# A minibinder against a Bacteroidota sigma-70 factor

The starting design was a 63-residue minibinder, two helices joined by a long loop, set against a largely helical surface of RNA polymerase sigma-70 factor from Bacteroidota. All structures and binding outcomes described here were computed, and none was measured in an assay.

Target sequence: MSCNISDIVADETLFQEIQRGDEKAFDVLFLKYYPSLCAYAQRFVEYDDGQEIVQDVMVWLWENREMHTFEISPKSYLFKAVKNRCLTLISRNEIKQKIINTLYDNQQLEYEDPDFYIVEELSRKIEEALQRLPDSYREAFELNRFQHMTYGEIATCLEVSSKTVDYRIQQALKLLRVELKDYLPILLAIL

Starting design: SYDDFLASVLYFYFDIMVVRDENGNAVPRPYEDDGDPEYDFIVEQFARFLDRWLRRYEARKRQ

This is the structural model for those sequences.
Amino acid sequence: MSCNISDIVADETLFQEIQRGDEKAFDVLFLKYYPSLCAYAQRFVEYDDGQEIVQDVMVWLWENREMHTFEISPKSYLFKAVKNRCLTLISRNEIKQKIINTLYDNQQLEYEDPDFYIVEELSRKIEEALQRLPDSYREAFELNRFQHMTYGEIATCLEVSSKTVDYRIQQALKLLRVELKDYLPILLAIL
Amino acid sequence: SYDDFLASVLYFYFDIMVVRDENGNAVPRPYEDDGDPEYDFIVEQFARFLDRWLRRYEARKRQ
């Protein structure tokens, strides 16, 4: 990190003042970190995208100032937030292009609300992922999540041990996570 | 509605990606095998944005 380390204590004070709504404290923090965060973002994305990401992180920090609890230093939080948004942008562009290409291949008319179409496609991907689960994993998962049955109720229903139910659900979660994680950046962009 | 549809997708992702810790904070679901550390931080940010969005959504529904 190229930022001045000697200001770490001052950073925590600035964050506290920001949490209380002090716009001047926010301006100080912005000016202090904006150049370093932009330079860091350039390791991942183009300059213009990096500037937008840094601005978005700082705006988000201000808008959500009362809800923040930091487990790490404010500086470390800012750099982590910028990096993650950069990685999200990279993944989002790849997935977004695949969705656009699918629309052209099907020769569908352009919709007025592309966000709705994207959410509909994501819902369809969820259904496909569920159908690809092994039957026993899907059954346990759906009883637990969609029918709201406890592991004990499922164990009784399926005539297996609660340990077997736990295993099946953990395997379903593992497979679903792997299949659906690439769509997570698109969800962040819609939020 | 769009918000209702988005909420259903977000609740599903919250369920598979996130857990609540002993303090009630939404944190990434731990992996039992080798995880992808690059995605752990993305899931962490997702958990925070999602928790906030869903709370606002639920508040609007209750008015």
């Amino acid at each position: 990190m190229s930022c001045n380390i000697s200001d770490i204590v001052a950073d925590e004070t600035l964050f506290q003042e920001i949490q209380r709504g002090d716009e001047k404290a926010f301006d100080v923090l912005f000016l202090k970190y904006y150049p370093s965060l932009c330079a860091y973002a350039q390791r991942f994305v183009e300059y213009d995208d990096g500037q937008e990401i840094v601005q978005d992180v700082m705006v988000w920090l201000w808008e959500n100032r009362e809800m923040h609890t930091f487990e790490i230093s404010p500086k470390s939080y800012l750099f982590k937030a910028v990096k993650n948004r950069c990685l999200t942008l990279i993944s989002r562009n790849e997935i977004k292009q695949k969705i656009i290409n699918t629309l052209y291949d099907n020769q569908q008319l352009e919709y007025e609300d592309p966000d709705f179409y994207i959410v509909e496609e994501l819902s369809r991907k969820i259904e496909e992922a569920l159908q690809r689960l092994p039957d026993s994993y899907r059954e346990a998962f759906e009883l637990n999540r969609f029918q709201h049955m406890t592991y004990g109720e499922i164990a009784t229903c399926l005539e297996v041990s609660s340990k077997t139910v736990d295993y099946r659900i953990q395997q379903a979660l593992k497979l679903l996570r792997v299949e659906l994680k690439d769509y997570l950046p698109i969800l962040l962009a819609i939020l | 509605s769009y918000d209702d549809f988005l909420a259903s997708v977000l609740y599903f992702y919250f369920d598979i990606m996130v857990v609540r810790d002993e303090n009630g904070n939404a944190v990434p679901r731990p992996y039992e095998d080798d995880g992808d550390p690059e995605y752990d931080f993305i899931v962490e940010q997702f958990a925070r944005f999602l928790d906030r969005w869903l709370r606002r959504y639920e508040a609007r529904k209750r008015q």

The binder's first helix ran along a mostly nonpolar stretch of the target. Its Y2, F5, L6 and V9 gathered around target V119, its F12 and Y13 met target I126, and its I16 and M17 reached target L180. The second helix laid I42, F46, F49 and W53 along the target's L184, L187, L188 and L191. Binder D15, D33 and D36 formed salt bridges with target R145, K174 and K181, respectively.

Each variant was compared with the parent sequence, meaning the best design up to that point.

## R48S

R48S, in the second helix, was predicted to leave binding essentially unchanged. The arginine had only grazed target W60, outside the main site, and serine found no lasting partner. The long, charged side chain seemed to contribute little, and the starting design remained the parent sequence.

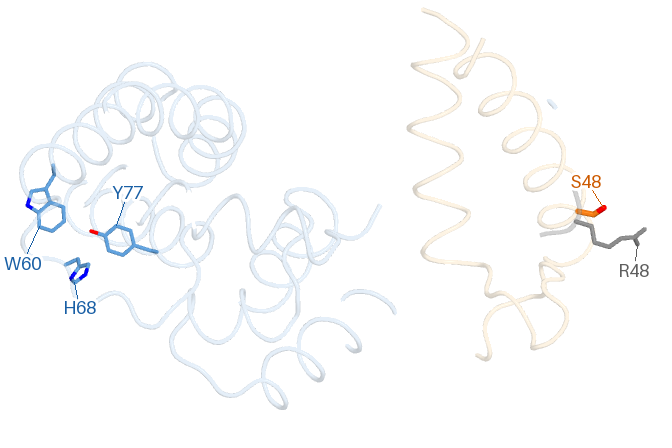
R48S with target W60, H68 and Y77; close-ups show the old side chain in gray, the new one in orange and target residues in blue. Dashes in these pictures mark polar contacts in a single prediction; a bond that most other predictions lack is treated as absent in the text.

## M17F

Replacing M17 of the first helix with phenylalanine was predicted to strengthen binding greatly. Methionine had rested against target R177, L180 and K181, and the ring kept these partners while adding L184. Elsewhere, binder L10, F12 and R29 gained contact with target L187, L130 and L173, respectively. A broad, rigid ring probably made a better cover for the leucines and the aliphatic stems of the basic residues. M17F was carried forward.

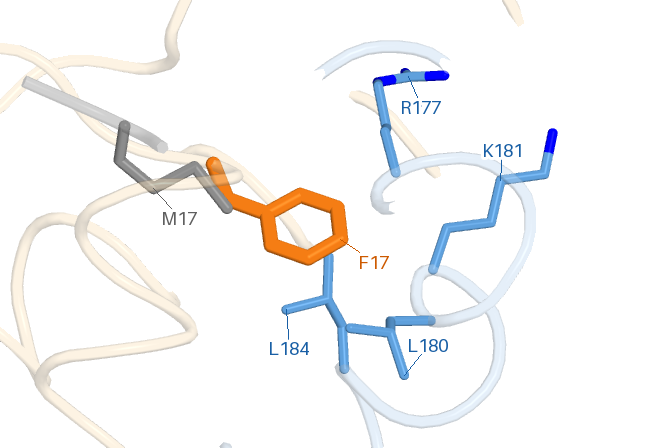
M17F with target R177, L180, K181 and L184.

## V43L

The second-helix variant V43L was predicted to bind about as tightly as the parent sequence. Valine and leucine both merely brushed target L184, so the extra carbon added no real packing. A salt bridge that the parent sequence made between binder D33 and target R177 disappeared at no evident cost. Valine was retained.

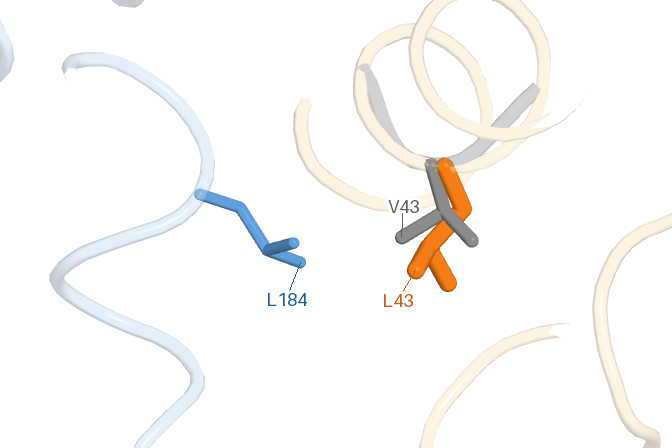
V43L beside target L184, with the old binder laid onto the new pose.

## F17L

Leucine in place of binder F17 was predicted to weaken binding severely. The ring had spanned target R177, L180, K181 and L184, but the variant could not be placed on the target reliably, leaving the leucine's contacts unknown. Loss of the broad aromatic surface was a plausible cause, though an uncertain one. F17 stayed.

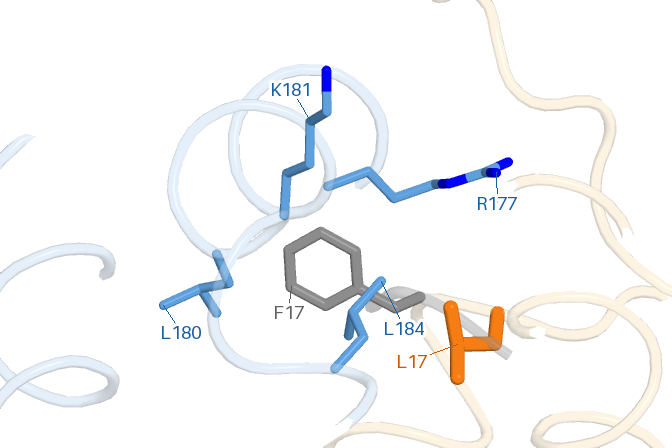
F17L with target R177, L180, K181 and L184.

## Y13W

Y13W, in the first helix, was predicted to destabilize the complex. Tryptophan kept the tyrosine's contacts with target I126, L180, L184 and L187 and also reached Y183. However, binder L10 parted from target L187, the D33 bridge to target R177 was lost, and binder R29 approached the like-charged target R145. The larger ring may have unsettled its neighbors, and it was not adopted.

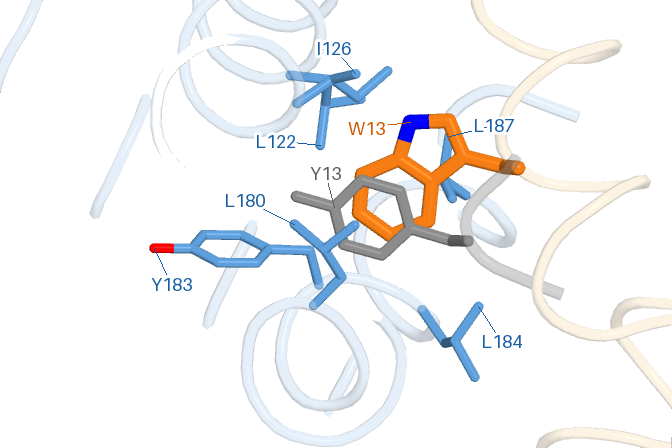
Y13W among target L122, I126, L180, Y183, L184 and L187.

## R48M

Methionine at binder position 48 made no appreciable difference to predicted binding. Neither it nor the arginine engaged the target steadily, and a drift of binder R29 toward target R145 brought no clear penalty. As with serine, the position appeared indifferent to the change, and R48 remained.

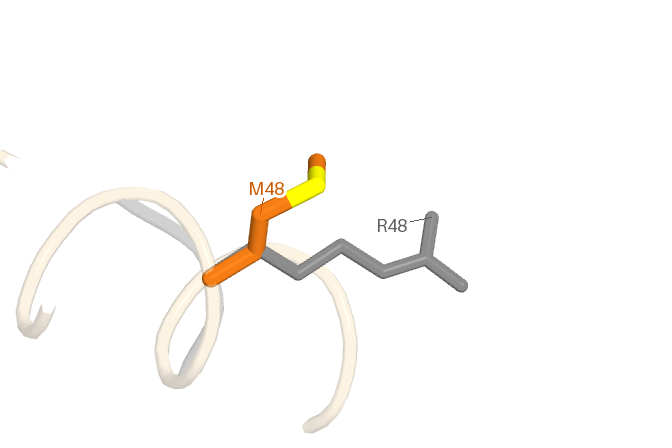
R48M, with the old binder laid onto the new pose and no target residue near enough to draw.

## E22I and I42E

Together, E22I in the loop and I42E in the second helix were predicted to diminish binding. Position 22 had no lasting contact in either form. I42 had nestled against target L184 and P185, whereas glutamate only skimmed L188, and binder L10, R29 and D33 also lost contacts. A charge on this nonpolar patch was the likelier cause, although the substitutions were not tested separately. Neither was kept.

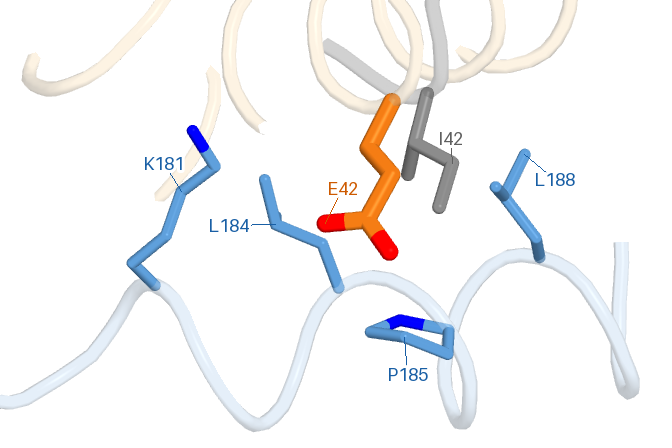
I42E with target K181, L184, P185 and L188.

## R29L

The loop substitution R29L was predicted neither to stabilize nor to destabilize the complex. Arginine had leaned on target L173, while leucine made only glancing contact with R177. Binder I16 switched from target R177 to L173, and binder L10 and D33 lost their contacts with target L187 and R177. These rearrangements apparently mattered little or offset one another, and R29 was retained.

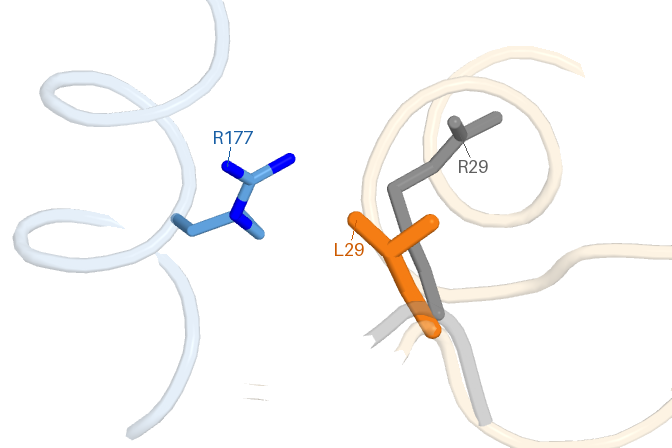
R29L near target R177, with the old binder laid onto the new pose.

## F12Q and Y13N

The first-helix variant carrying F12Q and Y13N was predicted to bind more weakly. F12 had contacted target I126, L130, F141, F146 and L180, of which glutamine kept only F146. Asparagine held on to target I126 but gave up L180, L184 and L187. The binder shifted, and its F5 and L10 lost contacts too. Smaller, polar amides seemed poorly matched to this hydrophobic surface, though the cost could not be divided between them. The pair was set aside.

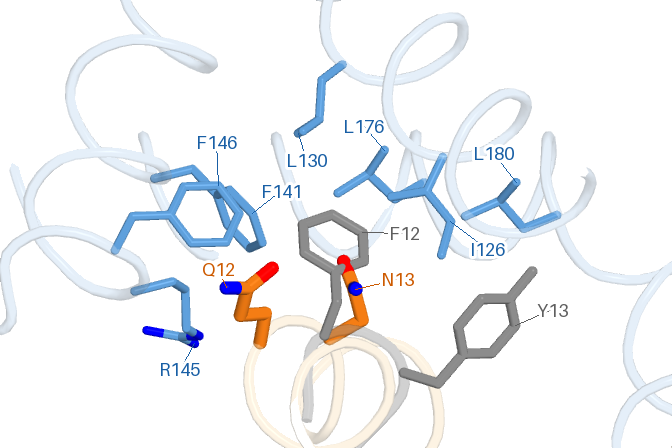
F12Q and Y13N with target I126, L130, F141, R145, F146, L176 and L180.

## L10F

Enlarging L10 of the first helix to phenylalanine was predicted to weaken binding. Both side chains met target L187 and L191, so the ring gained no new partner. Meanwhile, binder Y2 lost target D115 and binder R29 lost target L173. The added bulk may have altered how the helix was seated, and leucine stayed.

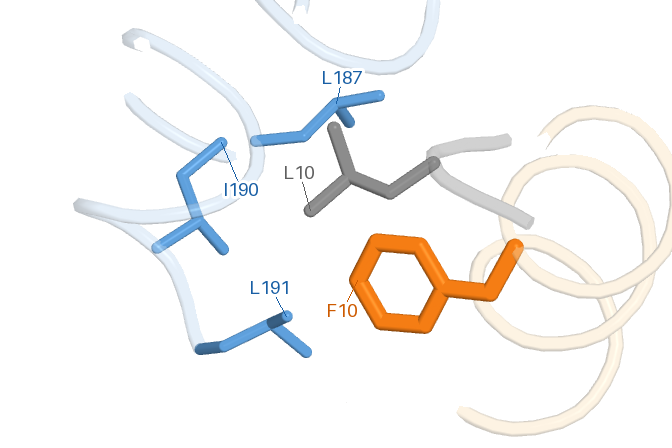
L10F with target L187, I190 and L191.

## L6V

L6V, early in the first helix, was predicted to destabilize the complex sharply. Valine still touched target V119, as leucine had, but binder Y2 came away from target D115 and V119, and the D33 bridge to target R177 broke. Valine is shorter and less favorable in helices, which might have loosened this end of the binder. The contacts only partly explained so large an effect. L6 was retained.

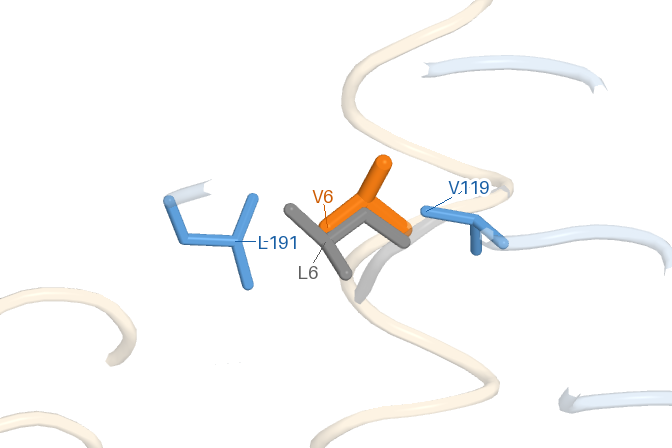
L6V with target V119 and L191, the old binder laid onto the new pose.

## Y13F

Y13F, which removed a hydroxyl from the first helix, was predicted to boost binding. Phenylalanine kept target I126, L180, L184 and L187 and added Y183, although binder R29 left target L173 and the D33 bridge to target R177 was lost.

Tryptophan had reached the same residues with the opposite result, so touching Y183 could not alone explain the gain. More likely, this leucine-rich site suited a wholly nonpolar ring of moderate size. Y13F joined M17F in the parent sequence.

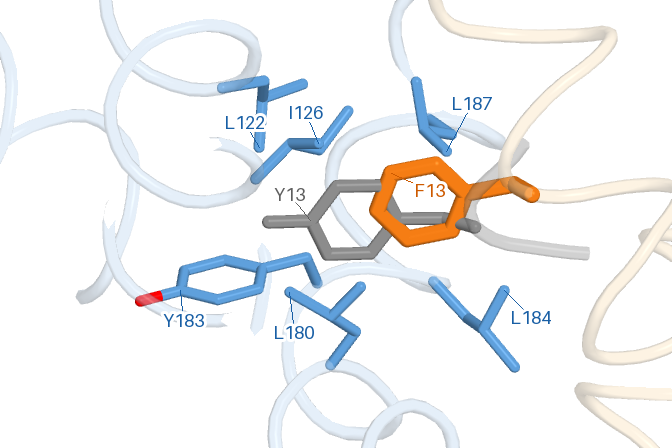
Y13F among target L122, I126, L180, Y183, L184 and L187.

## D40R

Reversing a charge in the second helix with D40R left predicted binding about where it was. Neither side chain made steady contact with the target. Binder Y31 and Y39 slipped off target R177 and L184, respectively, and binder R29 moved near target R177, without a clear net effect. The parent sequence was unchanged.

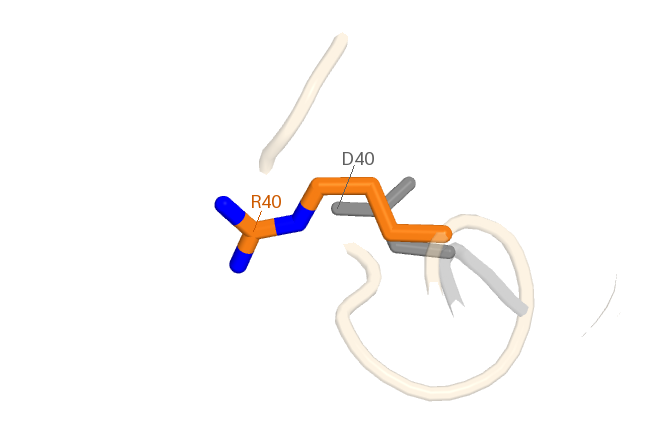
D40R, with the old binder laid onto the new pose and no target residue within drawing range.

## F17L

Made in the parent sequence that now carried F13, F17L was again predicted to diminish binding greatly. This time the contacts could be read: leucine held target R177 and L184 but not L180 or K181. Binder V9 lost target I126, binder F13 lost target L184, and binder I16 traded target R177 for F141 and L173. Hydrophobicity alone appeared insufficient at position 17 without the ring's reach, and F17 stayed.

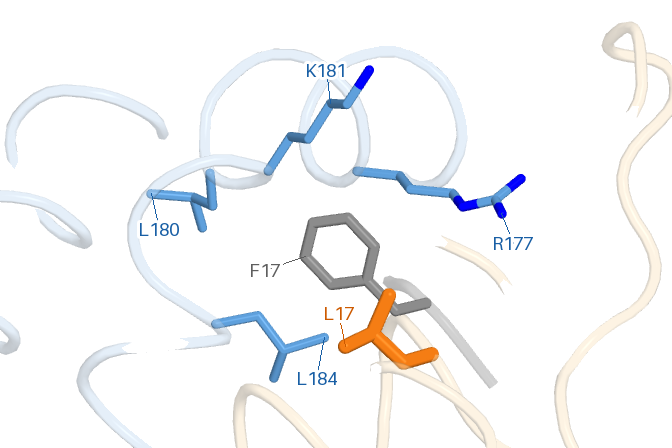
F17L beside target R177, L180, K181 and L184.

## S8W

With tryptophan replacing S8 in the first helix, the variant was predicted to bind more weakly. Serine had scarcely reached target R145, whereas tryptophan lay against I126 and F146. The only contact lost elsewhere was between binder Y39 and target L184. That loss had been tolerated with D40R, so the contacts did not explain the result. Serine was kept.

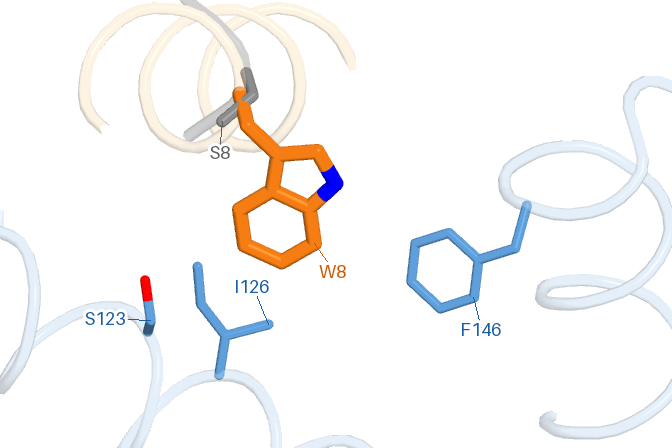
S8W with target S123, I126 and F146.

## F5L and Y39G

Combining F5L in the first helix with Y39G in the second was predicted to have little effect on binding. Leucine preserved the ring's contacts with target F116, V119 and E120, losing only S123. Y39 had touched target K181 and L184 and hydrogen-bonded to the K181 backbone, while glycine just grazed K181. Both rings seemed dispensable, although opposing effects could have cancelled. Neither substitution was carried forward.

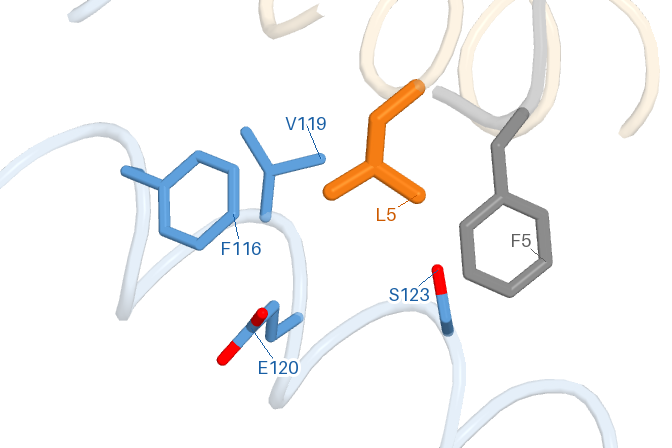
F5L with target F116, V119, E120 and S123.

## Y31S and D40R

Y31S in the loop, paired with D40R in the second helix, was predicted to stabilize the complex. Tyrosine had rested on target R177, which serine hardly reached, and position 40 again had no steady partner. Binder E32 and D33 gained contact with target K174 and K181, respectively. As with D40R alone, binder R29 neared target R177 and binder Y39 left target L184.

Because D40R had been neutral in the same parent sequence, the gain pointed to Y31S, either alone or in concert with R40. A smaller residue may have let the acidic loop settle against the target's lysines. Both substitutions were carried forward.

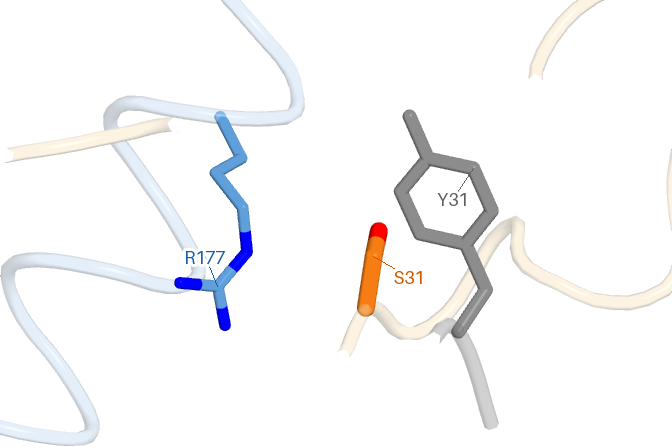
Y31S beside target R177.

## I16V

Shortening I16 of the first helix to valine was predicted to leave the complex about as stable as before. Both residues contacted target L176 and R177, and binder F12 newly reached L176, perhaps making up for the missing carbon. Isoleucine was retained.

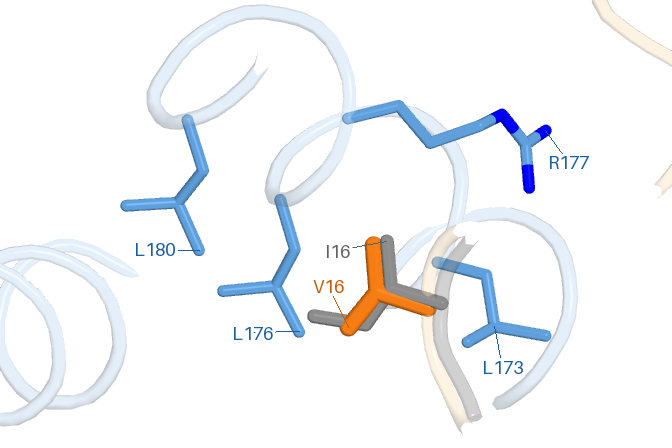
I16V with target L173, L176, R177 and L180.

## The final design

The best design overall carried Y13F, M17F, Y31S and D40R. It was predicted to bind far more tightly than the starting design, and its interface was modelled with confidence.

Final sequence: SYDDFLASVLYFFFDIFVVRDENGNAVPRPSEDDGDPEYRFIVEQFARFLDRWLRRYEARKRQ

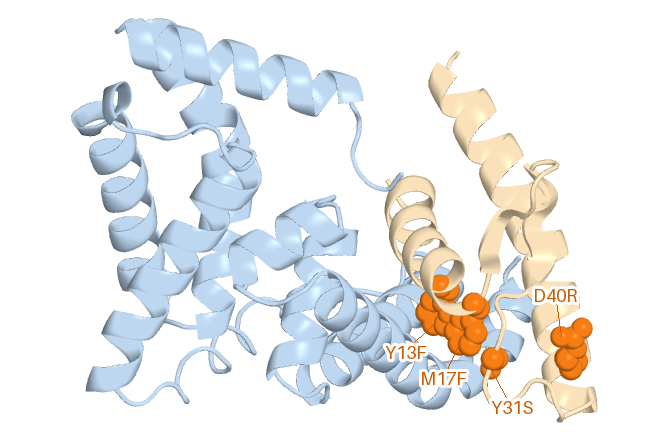
The final complex, with the target in pale blue, the binder in pale orange and side chains that differ from the start as orange spheres.

## What this target wants from a binder

The predictions favored a closely fitted hydrophobic face on the binder's first helix. Phenylalanine was the best residue tried at positions 13 and 17, around target L180 and L184, while binder F12 covered target I126, L130, F141 and F146. Leucine was preferred to valine at position 6 and to phenylalanine at position 10. On the second helix, nonpolar I42, F46, F49 and W53 followed the target's leucines from L184 to L191.

Around this core, the favored design set acidic D15, E32 and D33 against target R145, R177 and K181, respectively, and had a small serine at position 31, tested only alongside R40. Binder positions 16, 29, 40, 43 and 48 tolerated the substitutions tried.

The predictions argued most strongly against leucine at binder position 17 and valine at 6. They also disfavored tryptophan at 8 or 13, and the paired variants that put polar amides at 12 and 13 or a charge at 42. Matching the size and polarity of each site appeared to matter more than touching additional target residues.